# Swapping side chains on a minibinder for an anti-sigma factor antagonist

The target is a bacterial anti-sigma factor antagonist.

Target sequence: MKLNIKNEEGIVSITIEGNLVGSDNNELNTELQKIIDSGMVKLIVNMKNVAQLDSFALGILATSGSEIESRNGKLKFAELQPFVATLFKMMRMNDLFDIYDTYEEALDSFKK

Starting binder: MTLEEIFDKYLSEAPRMVESGEAENEEAVEELVARAVRDLREEGYSPSDIHQLVIALRYILSR

Every structure and outcome here was predicted by computer, and none was measured in a laboratory.

## Trial 1: Y59F

Binder Tyr59, in helix 3, lay against target Ala62, Gly65, Ser66, Glu69, Leu96 and Phe97, and hydrogen-bonded to Glu69. Y59F improved predicted binding and became the template, the running best design.

Phe59 kept all those neighbours without the hydrogen bond, and binder Leu11 reached target Leu58. The ring apparently mattered more than its hydroxyl.

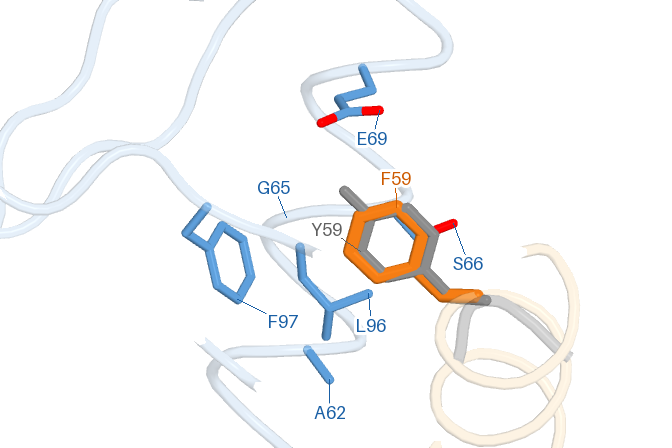
Y59F near target Ala62, Glu69, Leu96 and Phe97, with the old side chain gray, the new orange and the target blue. Throughout, dashed lines are the polar contacts of just the one model drawn; the discussion ignores those that don't recur across predictions.

## Trial 2: E4A, F7W, Q52E, I55W

In helix 1, Glu4 touched target Asp54, and Phe7 touched Ser55, Phe56 and Gly59. In helix 3, Gln52 met target Phe56, Ile60 and Thr63, and Ile55 met Thr63. Engineering in all four swaps made a far looser predicted partner.

No reliable complex emerged. Two bulky tryptophans may have crowded the interface, but no swap could be blamed individually.

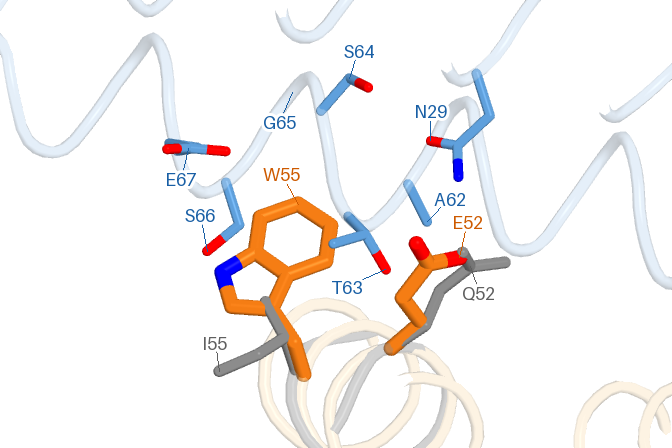
Q52E and I55W overlaid on the template's pose, near target Asn29, Thr63 and Glu67.

## Trial 3: I60W

Binder Ile60, in helix 3, rested on target Leu96. With I60W, predicted recognition deteriorated sharply.

The binder had no dependable placement, perhaps because the large indole lacked room.

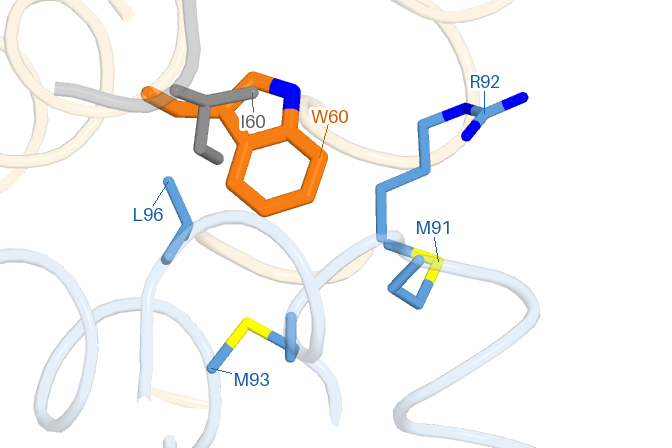
I60W overlaid on the template's pose, near target Met91, Arg92 and Leu96.

## Trial 4: F59A

Binder Phe59 covered the target patch between Ala62 and Phe97. Once F59A was present, the modelled hold loosened drastically.

The docking became uncertain. A methyl group presumably could not fill the space that either aromatic ring had occupied.

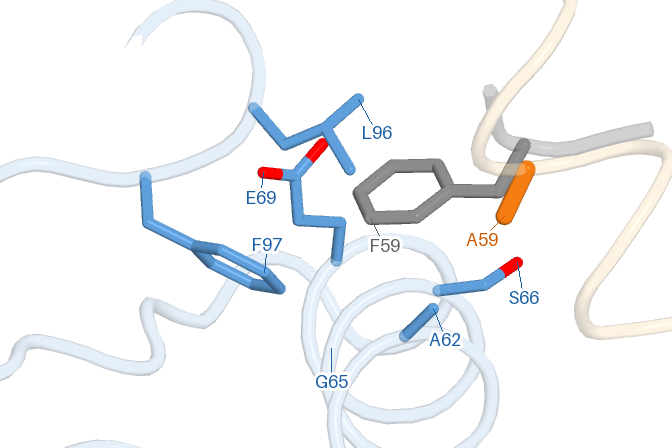
F59A overlaid on the template's pose, near target Ala62, Leu96 and Phe97.

## Trial 5: L3E

Binder Leu3, in helix 1, leaned on target Phe56. The L3E variant was predicted to bind far worse.

No convincing arrangement was found. Burying a carboxylate against an aromatic ring sheds water without supplying a charged partner, a likely cost here.

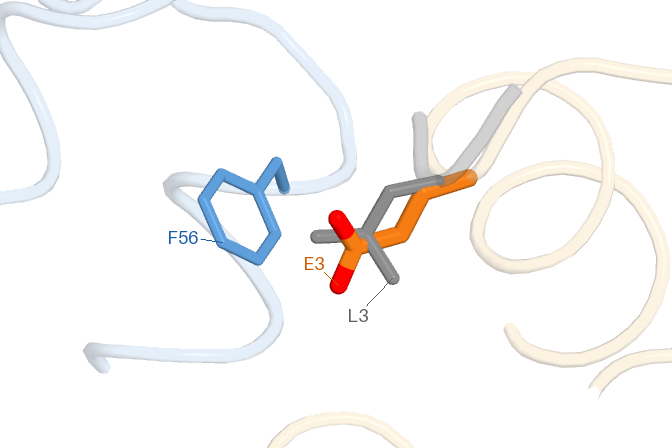
L3E beside target Phe56.

## Trial 6: E19R

Binder Glu19, in helix 1, formed a salt bridge with target Arg92. E19R greatly worsened computed binding.

The complex was no longer well defined, plausibly because charge reversal turned attraction into repulsion.

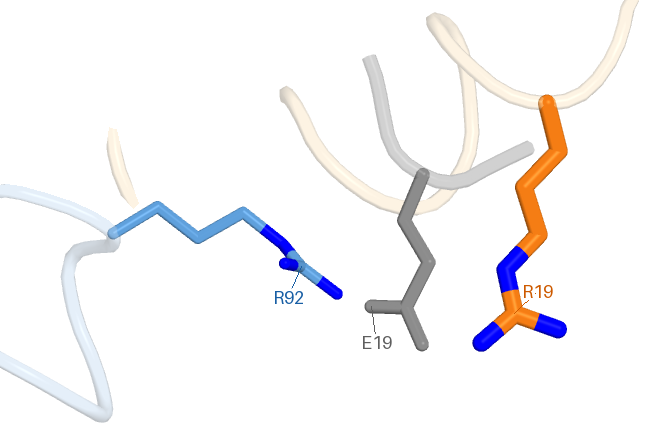
E19R overlaid on the template's pose, beside target Arg92.

## Trial 7: F7W, A56Q

Binder Phe7 sat on target Ser55, Phe56 and Gly59, while Ala56, in helix 3, had a backbone hydrogen bond with target Thr63. With both swaps built in, the target met a much looser predicted partner.

There was no trustworthy pose. Both swaps added bulk where the helices probably fitted closely, though neither was tested alone.

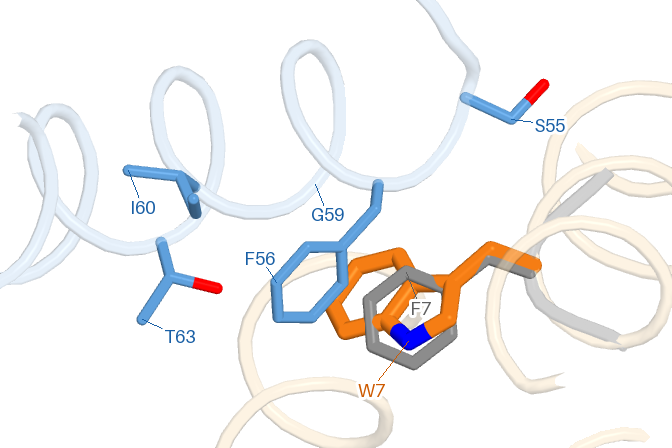
F7W overlaid on the template's pose, near target Ser55, Phe56 and Gly59.

## Trial 8: E4N

Binder Glu4 lay against target Asp54. When E4N was made, predicted recognition improved, and the variant became the template.

Asn4 still touched Asp54 and hydrogen-bonded to the target backbone at Ser55 and Phe56. A neutral amide probably suited this spot by making those bonds without putting one acid beside another.

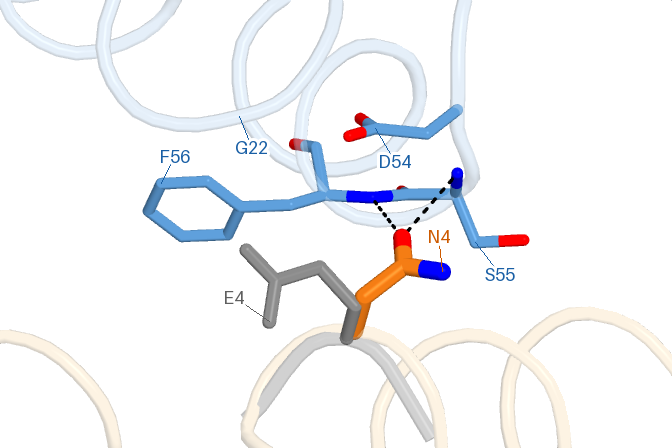
E4N near target Asp54, Ser55 and Phe56.

## Trial 9: F7M, P15V, Q52I, F59V

Binder Phe7 and Gln52 both contacted target Phe56, Pro15 in helix 1 touched target Met91 and Arg92, and Phe59 covered its broad patch. With these swaps present, the predicted hold slackened greatly.

Val15 kept proline's partners, and Ile52 gained target Gly59, but Met7 lost Gly59 and Val59 reached only Leu96. Binder Glu19 lost its salt bridge, and binder Arg63 approached the like-charged target Arg92. Given F59A, losing the ring at 59 was the leading suspect.

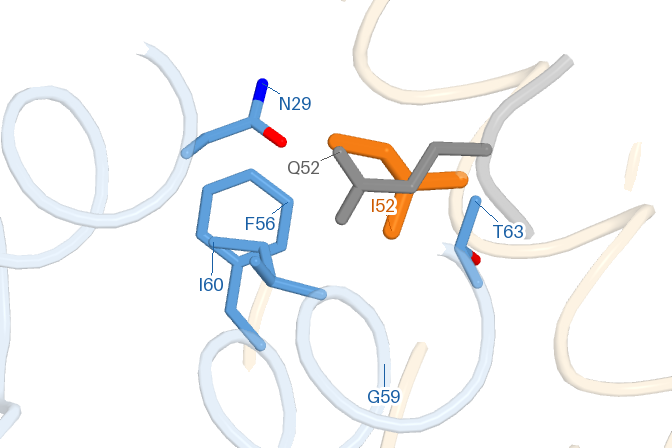
Q52I near target Phe56, Gly59, Ile60 and Thr63.

## Trial 10: H51R, Q52I

Binder His51, in helix 3, had no consistent target contact, while Gln52 touched target Phe56, Ile60 and Thr63. This variant was predicted to bind far better and became the template.

Arg51 formed a salt bridge with target Glu67. Ile52 lay on target Phe56, Gly59 and Ile60, keeping the backbone hydrogen bond with Thr63, and binder Ala56 settled against Gly59. Both the charge pairing and the nonpolar fit may have helped.

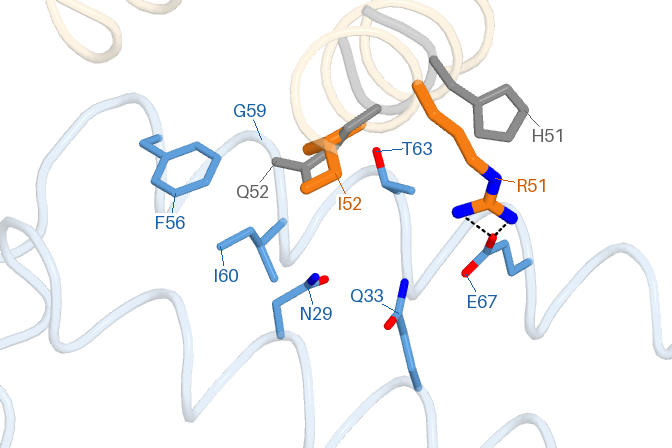
Q52I and H51R near target Phe56, Ile60, Thr63 and Glu67.

## Trial 11: I55T, R63H

Binder Ile55 touched target Thr63. Arg63, at the binder's tail, touched target Leu96 and formed a salt bridge with Glu69. The swaps left predicted binding about the same, so the template stayed.

Thr55 and His63 kept the packing contacts. The salt bridge vanished, suggesting it contributed little.

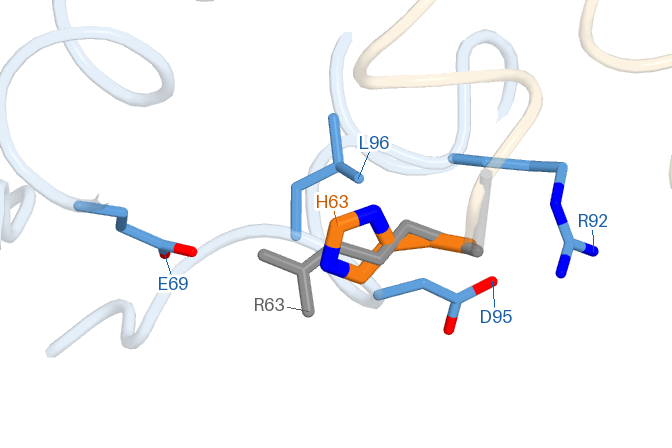
R63H near target Glu69 and Leu96.

## Trial 12: L3M, I52L

Binder Leu3 and Ile52 both pressed on target Phe56. Engineering in L3M and I52L gave a looser predicted partner.

Met3 retained Phe56, while Leu52 traded it for packing on target Thr63. Isoleucine's branching may have fitted better, although methionine's flexibility could also have been costly.

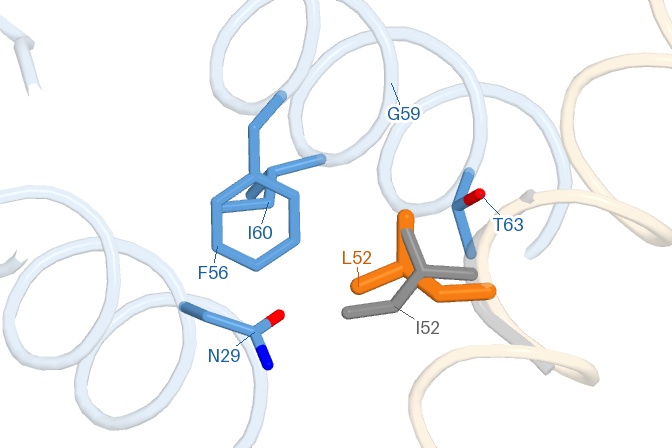
I52L near target Phe56, Ile60 and Thr63.

## Trial 13: L3F, D8T, D49L, R63N

Binder Leu3 touched target Phe56, which Asp49 in helix 3 only grazed. Asp8, in helix 1, hydrogen-bonded to target Ser55, and Arg63 met target Glu69 and Leu96. After these swaps, computed recognition deteriorated steeply.

Phe3 and Leu49 contacted Phe56 and Thr8 kept the hydrogen bond, but Asn63 only brushed target Arg92 and Leu96. Binder Asn4 lost its contacts with target Asp54 and Ser55, hinting that helix 1 had shifted.

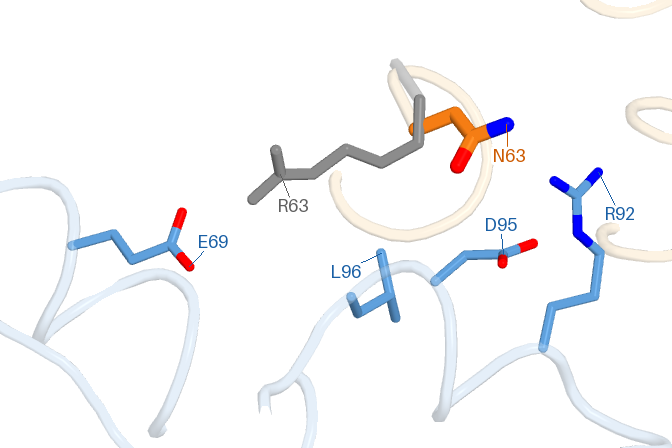
R63N near target Glu69, Arg92 and Leu96.

## Trial 14: I55T

Binder Ile55 rested on target Thr63. With I55T alone, the modelled hold was essentially unchanged, and the swap was not kept.

Thr55 made the same contact, so a smaller branched side chain apparently sufficed.

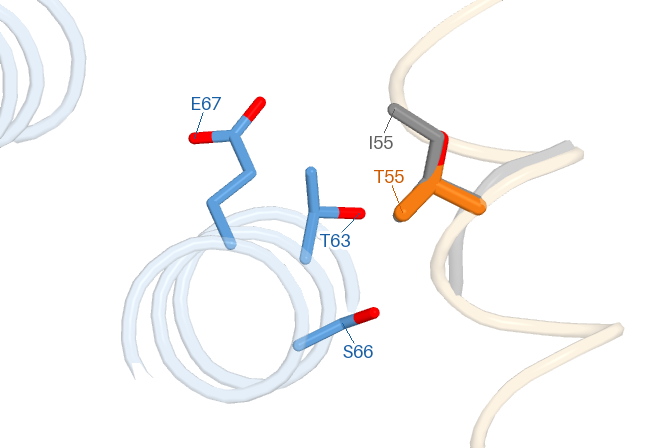
I55T near target Thr63, Ser66 and Glu67.

## Trial 15: P15V, S48E, D49H, R63H

Binder Pro15 touched target Met91 and Arg92. In helix 3, Ser48 and Asp49 skimmed target Asn29 and Phe56 respectively, while Arg63 met target Glu69 and Leu96. The variant was predicted to bind better and became the template.

Glu48 hydrogen-bonded to target Asn29 and Gln33, and His49 lay against Phe56. Val15 kept its partners, and His63 kept only Leu96. The longer reach at 48 and the ring at 49 were plausible contributors, though neither was isolated.

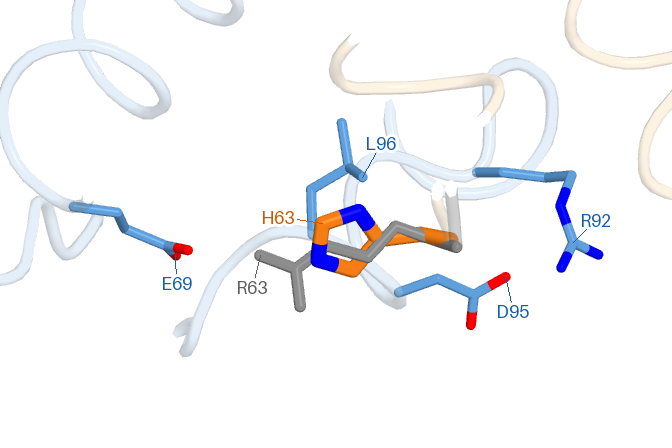
R63H near target Glu69, Arg92 and Leu96.

## Trial 16: L3D, E48A, F59Y, I60Q

Binder Leu3 touched target Phe56, Glu48 bonded to target Asn29 and Gln33, Phe59 filled its patch, and Ile60 grazed target Leu96. Together, these swaps severely worsened predicted binding.

No credible pose remained. Asp3 echoed the acidic L3E swap, and Ala48 could not make glutamate's hydrogen bonds, but the causes could not be separated.

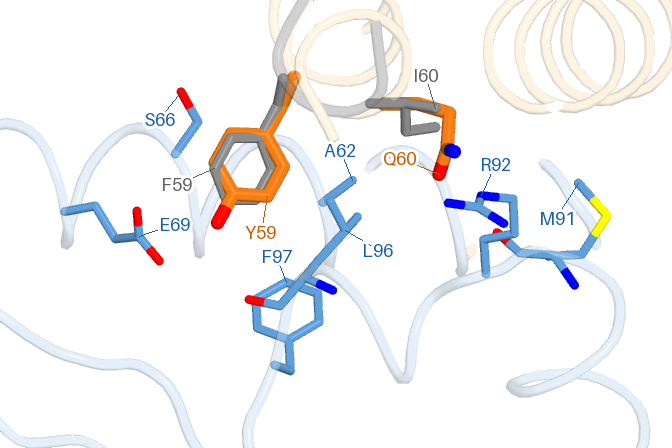
F59Y and I60Q overlaid on the template's pose, near target Ala62, Glu69, Leu96 and Phe97.

## What the predictions favor

The best design came from trial 15 and carried E4N, P15V, S48E, D49H, H51R, Q52I, Y59F and R63H. It had a confidently modelled interface and was predicted to bind far better than the starting binder.

Final binder: MTLNEIFDKYLSEAVRMVESGEAENEEAVEELVARAVRDLREEGYSPEHIRILVIALRFILSH

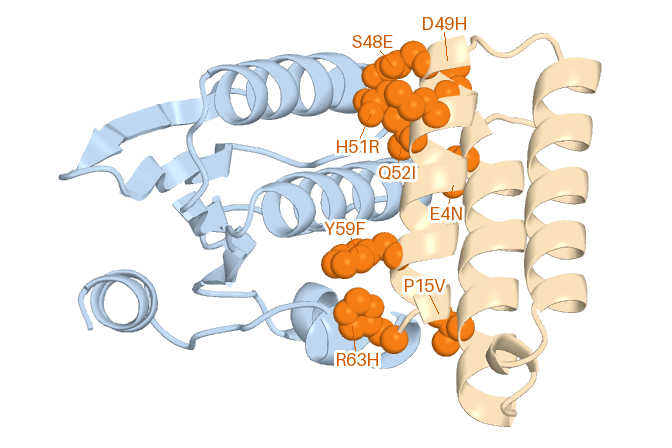
The final complex, with the target pale blue, the binder pale orange and the changed side chains as orange spheres.

The predictions favor a binder that covers two largely nonpolar target sites. One, around Phe56 and Gly59, took binder Leu3, Phe7, His49, Ile52 and Ala56. The other, between Ala62 and Phe97, wanted an aromatic ring at binder position 59, preferably phenylalanine.

Around these sites, the favored design matched polar partners: binder Asn4 with the target backbone near Asp54, Asp8 with target Ser55, Glu48 with target Asn29 and Gln33, and Arg51 with target Glu67. Binder positions 55 and 63 tolerated threonine and histidine respectively.

The predictions argue against an acid at binder position 3, arginine at 19, a small side chain at 59 and tryptophan at 60. Added bulk at 7 and 56 was also suspect, though only tested alongside other swaps.